# Fitting a minibinder to a GyrI-like protein

The surface this binder covers is a helical patch of aromatic side chains, bordered by loops rich in lysine and arginine. It belongs to a GyrI-like small molecule binding domain-containing protein. All structures and changes in binding described here are computed predictions, not measurements.

Target sequence: MASGKVNLRKEWKHLYSPSARKISVVEVPPMHFLMVDGTGDPNTSPAYRQAMEALFSLSYTLKFKSKKEAGMDYVVMPLESLWWTDDPAQFDVEHKDLWQWTAMMMQPETVTAAAFEEARAEVRRKKELPALDRVRFERYHEGLSVQIMHIGPYDAEGPTIARLHRFIEENGYEPNGKHHEIYLSDPRRTAPEKLKTVLRQPVRKKPQSEAKS

Starting binder sequence: GSLDEAFELALFGSHPLYLAAVKRLLRSTEAVPKYDTPEIRSIIAQSRAVIERFEAKVDEEDAEGSTEDLDDEIMDLQYELLRLLSQLDEAQQ

Backbone model:
Amino acid sequence: MASGKVNLRKEWKHLYSPSARKISVVEVPPMHFLMVDGTGDPNTSPAYRQAMEALFSLSYTLKFKSKKEAGMDYVVMPLESLWWTDDPAQFDVEHKDLWQWTAMMMQPETVTAAAFEEARAEVRRKKELPALDRVRFERYHEGLSVQIMHIGPYDAEGPTIARLHRFIEENGYEPNGKHHEIYLSDPRRTAPEKLKTVLRQPVRKKPQSEAKS
Amino acid sequence: GSLDEAFELALFGSHPLYLAAVKRLLRSTEAVPKYDTPEIRSIIAQSRAVIERFEAKVDEEDAEGSTEDLDDEIMDLQYELLRLLSQLDEAQQ
Repeated sequence: MASGKVNLRKEWKHLYSPSARKISVVEVPPMHFLMVDGTGDPNTSPAYRQAMEALFSLSYTLKFKSKKEAGMDYVVMPLESLWWTDDPAQFDVEHKDLWQWTAMMMQPETVTAAAFEEARAEVRRKKELPALDRVRFERYHEGLSVQIMHIGPYDAEGPTIARLHRFIEENGYEPNGKHHEIYLSDPRRTAPEKLKTVLRQPVRKKPQSEAKS
Repeated sequence: GSLDEAFELALFGSHPLYLAAVKRLLRSTEAVPKYDTPEIRSIIAQSRAVIERFEAKVDEEDAEGSTEDLDDEIMDLQYELLRLLSQLDEAQQ
């Protein structure tokens, strides 16, 4: 391994820096994530904020341990989230209390389950984080997906999401998984109109007789 | 406590508020004679070096706008400072 700093956003640029103008079809490989599950409206419940606290603290602890113990430094990956409801007909802004979510942060393949448990124990000794013991270290294979970069406020995503689903219908695909967002901008320091978010929907191909509807 | 405040500001607050909180913590630590040890002095010195680098990067962002590389550098410095503060807290026990 070269001695430089690993930047998986740049190595997986087609997944983390897609066009904002053209929807792309991608194959998302298995990746390891730190994950925290939750339910309800992320804007009115502390659960999502608590998930972020645990995820960022663990991710940076793992980064610093890797640098110190193995000489391997890397860029901490952005926050990502999966969103769904048990009944897809209820996935709307009128039913946010029914939303289910997974907040997650991707980890390089060099991070092991043992390193995760050591980092969690270290964080636990130093700080009380409500979500820390609910963090999972898990392999997630998203697979065939469609995605586009959304540039703008989070509450303006509707039209972009509609474009994504229209593409799915028009190109012989159907949804096959949870709505996925990757937050590339820090909203504390980035004007809402400049925020960058990857919007991704896992899909599968329809049988050939149903394609191109 | 003060470490809790710094952690919260690192994640959810502005850089000026975060750095102000950290600087206050370092000054209040220096004001306590029983904490005037070589270990604590070293952690404080390291923390101040990180603050200086952090402030330089924030100034760069304010002047030239944000980039992915600059965001990464700022986040690294932000969490390096939290790590040093955790070490400081341990050293006071």

The binder has 93 residues and four helices, with helices 1 and 4 making most of the contacts. Mutations always refer to the binder. Each mutant is built from and compared with the current lead, the best design so far, which at first is the starting sequence.

## The aromatic patch and its charged border

Problem: What happens with D4E/E61Y, in helices 1 and 3?

Solution: Computed binding falls sharply. In the current lead, Asp4 forms a salt bridge with target Lys127, and Glu61 with target Arg189. The mutant has no reliable placement on the target. Glu4 keeps its charge while Tyr61 does not, making the latter a plausible but unproven culprit.

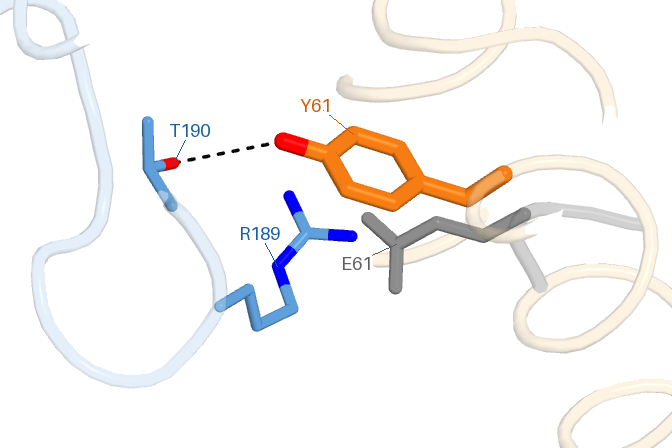
E61Y is shown with the old side chain in gray, the new one in orange, and target Arg189 and Thr190 in blue. Only one of the repeated predictions is pictured each time, with dashes for its possible hydrogen bonds; some don't hold up in repeat predictions, and the text doesn't count them.

Problem: How does F12I/E68D, in helices 1 and 4, fare?

Solution: It is predicted to bind far worse, and no convincing complex emerges. Binder Phe12 lies against target Arg49, Met52 and Glu53, while binder Glu68 pairs with target Arg9. Isoleucine lacks the broad ring and aspartate has a shorter reach, so either could loosen the fit.

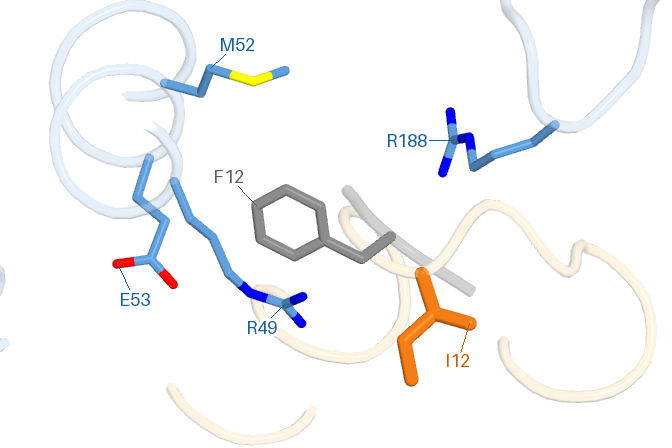
F12I is overlaid on the earlier pose beside target Arg49, Met52 and Glu53.

Problem: What does L9P/E80R do in the same two helices?

Solution: It underperforms badly in silico. Binder Leu9 only grazes target Arg188, as binder Glu80 does target Phe64, so contacts hardly explain why the mutant cannot be placed reliably. Proline may disrupt helix 1, and arginine adds positive charge facing an already basic target.

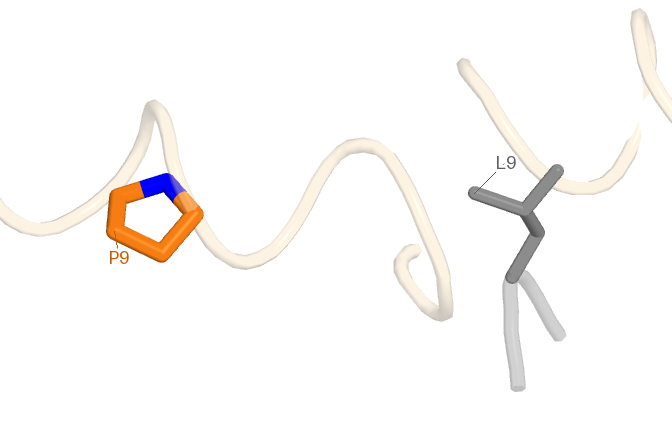
L9P is overlaid on the earlier pose, with no target residue near enough to draw.

Problem: Does E61D/D76P, in helices 3 and 4, help or hurt?

Solution: The pair is predicted to be damaging, leaving the binding mode uncertain. In the current lead, Glu61 pairs with target Arg189, and Asp76 bridges target Lys5 and Lys63. Proline removes that bridging charge and may kink helix 4, while the shorter Asp61 may struggle to reach its partner.

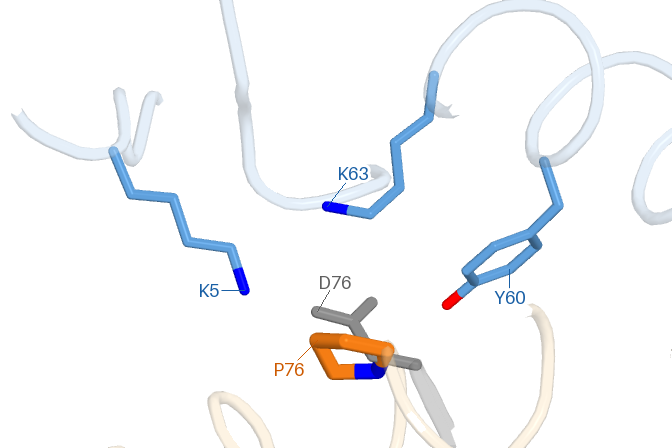
D76P is superimposed on the earlier pose near target Lys5, Tyr60 and Lys63.

Problem: What follows from L11D/E61N, in helices 1 and 3?

Solution: Predicted binding drops steeply, with no dependable pose. Binder Leu11 rests on target Glu53 and Phe56, and its backbone hydrogen-bonds to target Arg188. Aspartate would probably be poorly accommodated between an acid and an aromatic ring. Binder Asn61 also lacks the charge that pairs with target Arg189.

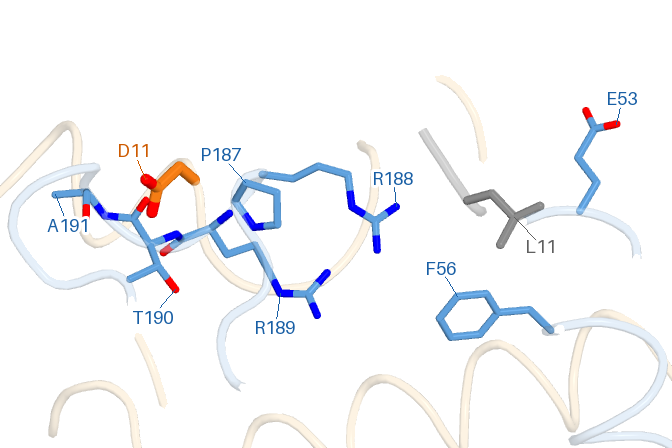
L11D is overlaid on the earlier pose among target residues including Glu53, Phe56 and Arg188.

Problem: How does helix 4 respond to M75W/Y79M?

Solution: This mutant is predicted to bind much worse. Binder Met75 and Tyr79 both cover target Phe56 and Tyr60, and Tyr79 extends to target Phe64. No trustworthy arrangement is found for the replacements, which suggests that the patch needs a particular shape as well as hydrophobicity.

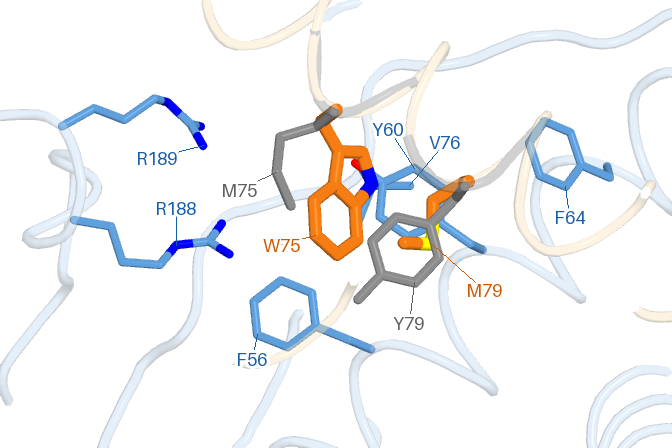
M75W/Y79M is set on the earlier pose against target Phe56, Tyr60 and Phe64.

Problem: What about L11I/F12W/Y79Q, across helices 1 and 4?

Solution: Computed binding goes far down, and the docking is unresolved. All three original side chains press against the target helix that runs through Arg49 and Phe64. Different branching at binder position 11, extra bulk at 12 or the missing ring at 79 could each spoil that packing.

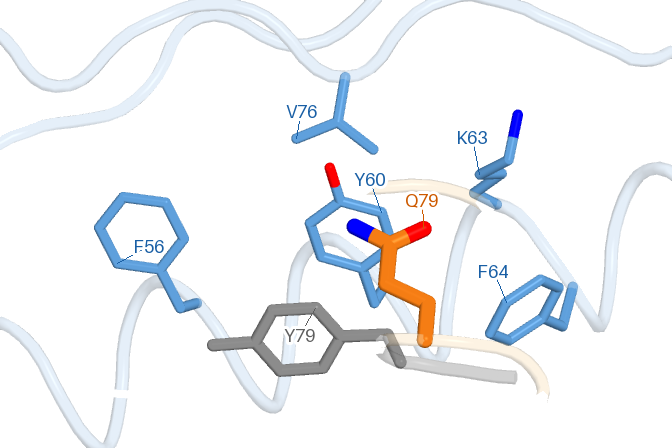
Y79Q is overlaid on the earlier pose beside target Phe56, Tyr60 and Phe64.

Problem: Where does D4T/Y79F, also in helices 1 and 4, stand?

Solution: It strongly outperforms in silico and becomes the current lead. Binder Phe79 covers target Phe56, Tyr60 and Phe64 just as tyrosine does. Thr4 gives up the salt bridge to target Lys127 without finding a steady partner, and binder Glu68 loses contact with target Arg9. Removing the tyrosine hydroxyl may suit the nonpolar patch, but no new contact explains the gain, and neither mutation is tested alone.

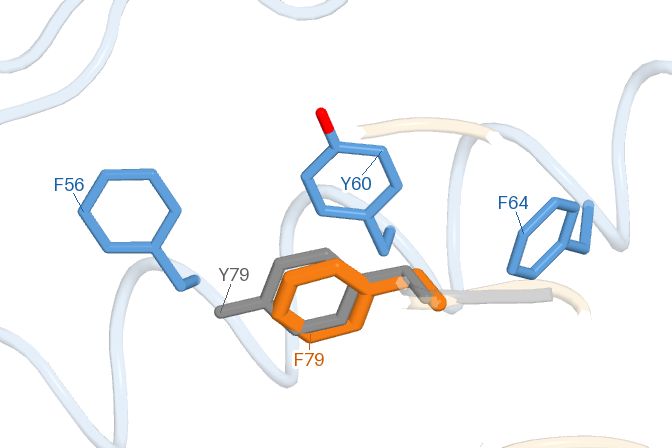
Y79F is shown with target Phe56, Tyr60 and Phe64.

## Helix 1 and the flanking target loops

Problem: What is the effect of D71Y/D72V, at adjacent positions in helix 4?

Solution: The predicted damage is severe. Binder Asp71 only brushes target Arg189, but Asp72 in the current lead pairs with target Arg9 and leans on target Val75. The mutant has no clear docking position, perhaps because it removes two acids facing a positive border.

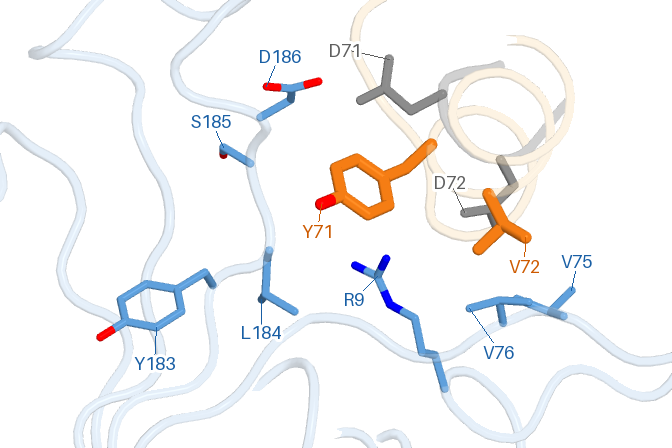
D71Y/D72V appears with target residues including Arg9, Val75 and Asp186.

Problem: How does F7T/E8R, within helix 1, compare?

Solution: It is predicted to bind better, and both mutations are carried forward. Binder Phe7 spreads across target Glu53, Ser57, Lys127 and Leu129, whereas Thr7 sits against Lys127 and hydrogen-bonds to it. Binder position 8 trades a salt bridge with target Arg49 for one with target Glu53, plausibly relieving repulsion between two acids. Nearby, binder Leu3 now meets target Lys126 and Lys127, and binder Thr4 hydrogen-bonds to the backbone of target Glu128. The credit belongs to the pair.

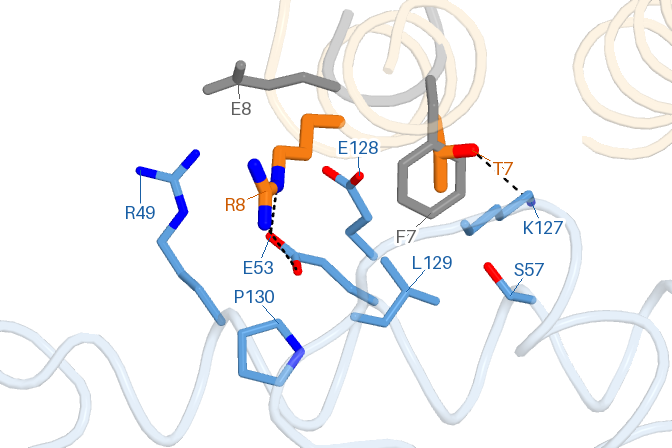
F7T/E8R is shown with target residues including Arg49, Glu53 and Lys127.

Problem: What comes of G1S/D71N, at the amino terminus and in helix 4?

Solution: Computed binding declines greatly. In the current lead, Gly1 lightly touches target Glu128, and Asp71 skims the target loop around Asp186. In the mutant the binder shifts, leaving Ser1 without a stable partner and Asn71 against target Phe64. The original contacts are too slight to explain that movement.

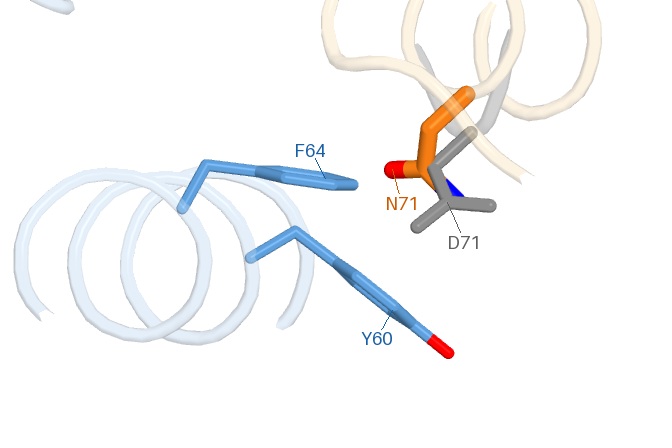
D71N appears near target Tyr60 and Phe64, with the old binder overlaid on the new pose.

Problem: How does G1S/A21K/S86G, at the amino terminus and in helices 2 and 4, perform?

Solution: It underperforms heavily in silico, without a credible bound structure. Binder Gly1 makes little contact and Ala21 none that lasts, but Ser86 rests on and hydrogen-bonds to target Lys126. Glycine removes that hydroxyl and may weaken helix 4, though the other mutations could contribute.

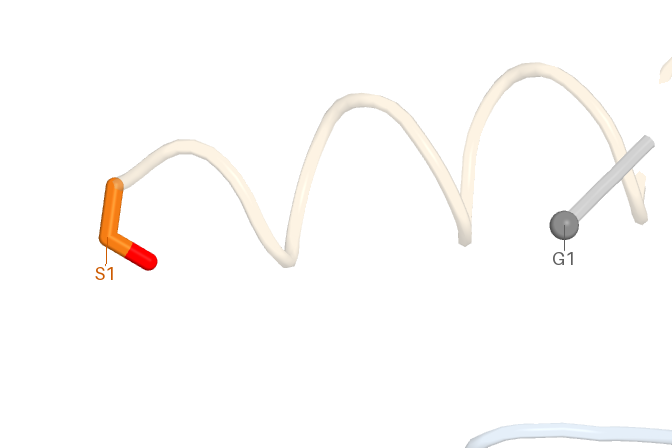
G1S is overlaid on the earlier pose, with no target residue in drawing range.

Problem: What does L11D/H15F/E61S do across the first three helices?

Solution: Much weaker binding is predicted, and the pose is uncertain. Aspartate again replaces the leucine that covers target Glu53 and Phe56. Binder His15 and Glu61 hold target Arg189 through a hydrogen bond and a salt bridge, respectively, which phenylalanine and serine are unlikely to reproduce.

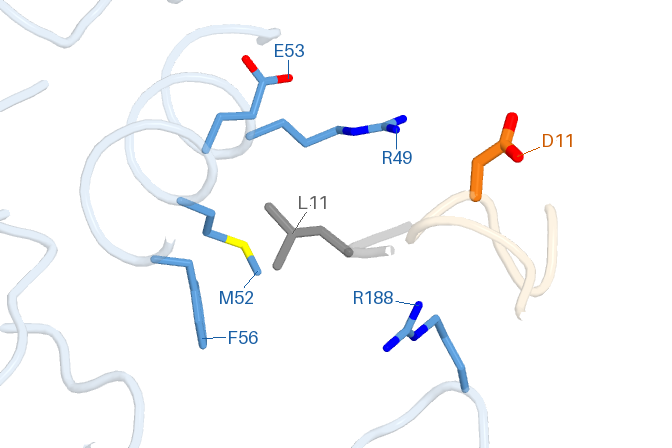
L11D is superimposed on the earlier pose near target Met52, Glu53, Phe56 and Arg188.

Problem: Which way does T7E/F12D/D76E, in helices 1 and 4, move the prediction?

Solution: Computed binding plunges, with no well-defined complex. The mutations replace binder Thr7 at target Lys127, strip away the ring that covers target Met52, and lengthen the acid between target Lys5 and Lys63. The two new acids in helix 1 may be repelled by target Glu53, despite the many basic residues around it.

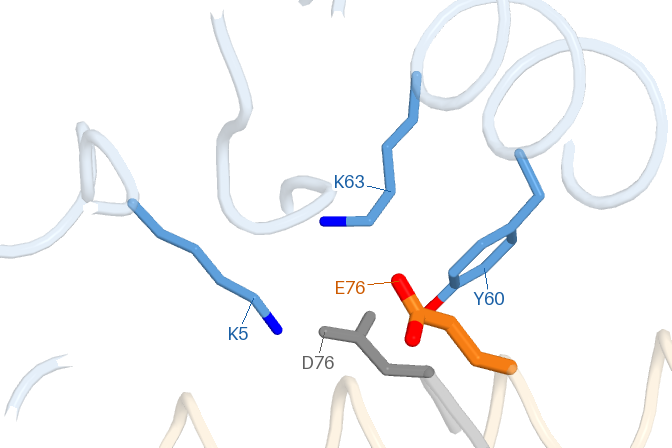
D76E is shown with target Lys5, Tyr60 and Lys63.

## The binder's outer positions and its contact face

Problem: What happens with L17E/E64R, in helices 2 and 3?

Solution: The pair is predicted to be highly damaging. Neither original residue keeps steady contact with the target, so direct interactions do not explain the loss of a reliable pose. A change in the binder's own folding or charge distribution is possible.

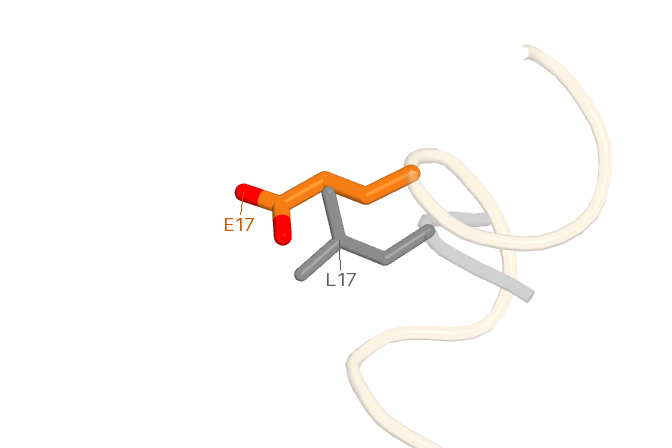
L17E is shown with no target residue close enough to include.

Problem: How does G1S/D71N/Q92E, at the amino terminus and in helix 4, fare?

Solution: The combination is predicted to be advantageous and becomes the current lead. Glancing contacts give way to hydrogen bonds, from the backbone of binder Ser1 to target Glu128 and from binder Asn71 to target Arg189. Since G1S/D71N alone greatly underperforms on the same parent, Q92E makes the difference in this setting. Yet neither Gln92 nor Glu92 has a steady target partner. One inference is that Glu92 restores the negative charge lost with Asp71.

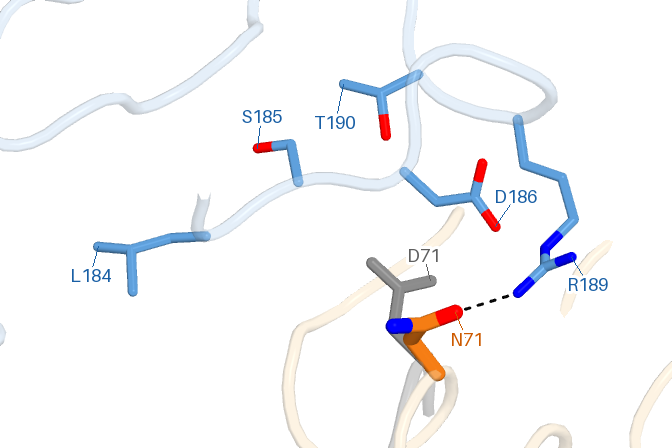
D71N appears beside target Leu184, Ser185, Asp186, Arg189 and Thr190.

Problem: What is the result of L3Q/L11W in helix 1?

Solution: It is predicted to bind far worse and cannot be docked with confidence. Binder Leu3 lies along target Lys126 and Lys127, whose hydrocarbon stems may suit leucine better than glutamine. Tryptophan may also be too large for the space binder Leu11 fills beside target Glu53 and Phe56.

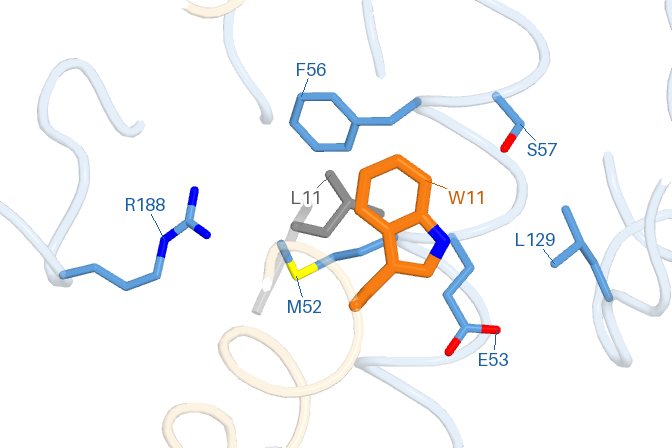
L11W is overlaid on the earlier pose among target residues including Glu53, Phe56 and Leu129.

Problem: Does T7D/E90Q, in helices 1 and 4, raise or lower computed binding?

Solution: Computed binding goes down by a wide margin. In the current lead, Thr7 hydrogen-bonds to target Lys127, and Glu90 forms a salt bridge with target Lys126. The mutant docks differently, and neither replacement holds a steady contact. The original pair may therefore help position the binder against these lysines.

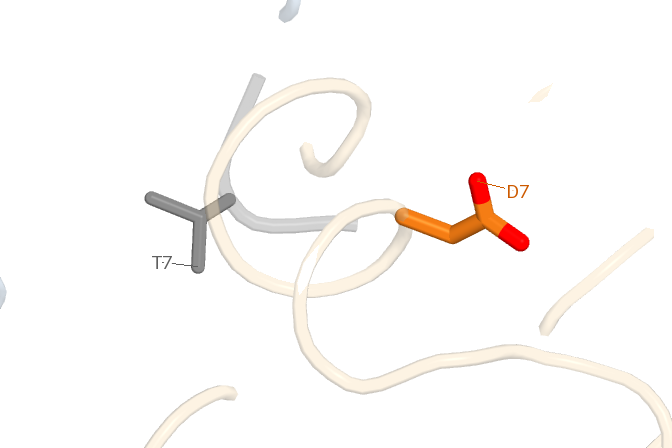
T7D is shown with the old binder overlaid on the new pose and no target residue near enough to draw.

## The whole interface

The best design overall combines D4T/Y79F, F7T/E8R and G1S/D71N/Q92E. It is predicted to bind far better than the starting binder, and its interface is modelled with confidence.

Final binder sequence: SSLTEATRLALFGSHPLYLAAVKRLLRSTEAVPKYDTPEIRSIIAQSRAVIERFEAKVDEEDAEGSTEDLNDEIMDLQFELLRLLSQLDEAEQ

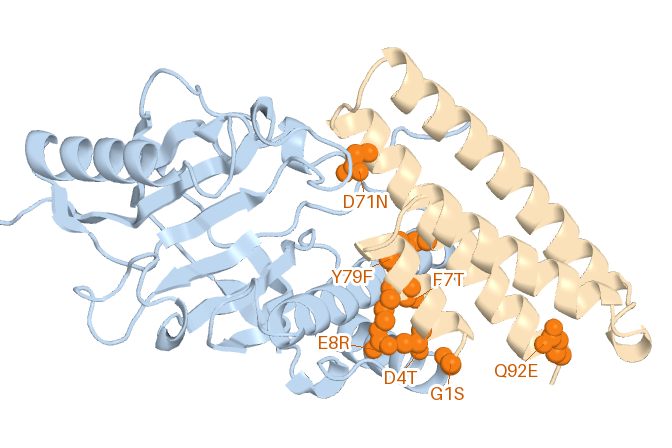
The final complex shows the target in pale blue and the binder in pale orange, with side chains that differ from the start as orange spheres.

The predictions favor a closely fitted hydrophobic center. Binder Leu11 and Phe12 cover the target helix around Met52, Glu53 and Phe56, while binder Met75 and Phe79 together cover target Phe56, Tyr60 and Phe64.

Around that center, they favor locally matched charges. Binder acids at 68, 69, 72 and 76 meet target Lys5, Arg9, Lys10 and Lys63. Binder Glu61, His15 and Asn71 hold target Arg189, and the backbone at the end of helix 1 holds target Arg188. Binder Arg8 supplies a positive partner for target Glu53. Along target Lys126 to Glu128, the favored binder has small polar residues at 1, 4, 7 and 86, supported by Leu3 and Glu90.

Because the mutations come in groups, warnings about single positions remain inferences. The predictions argue against acids at binder positions 7, 11 and 12, tryptophan in the hydrophobic center, proline or glycine within the contact helices, and removing acids that face the basic border without compensating for their charge.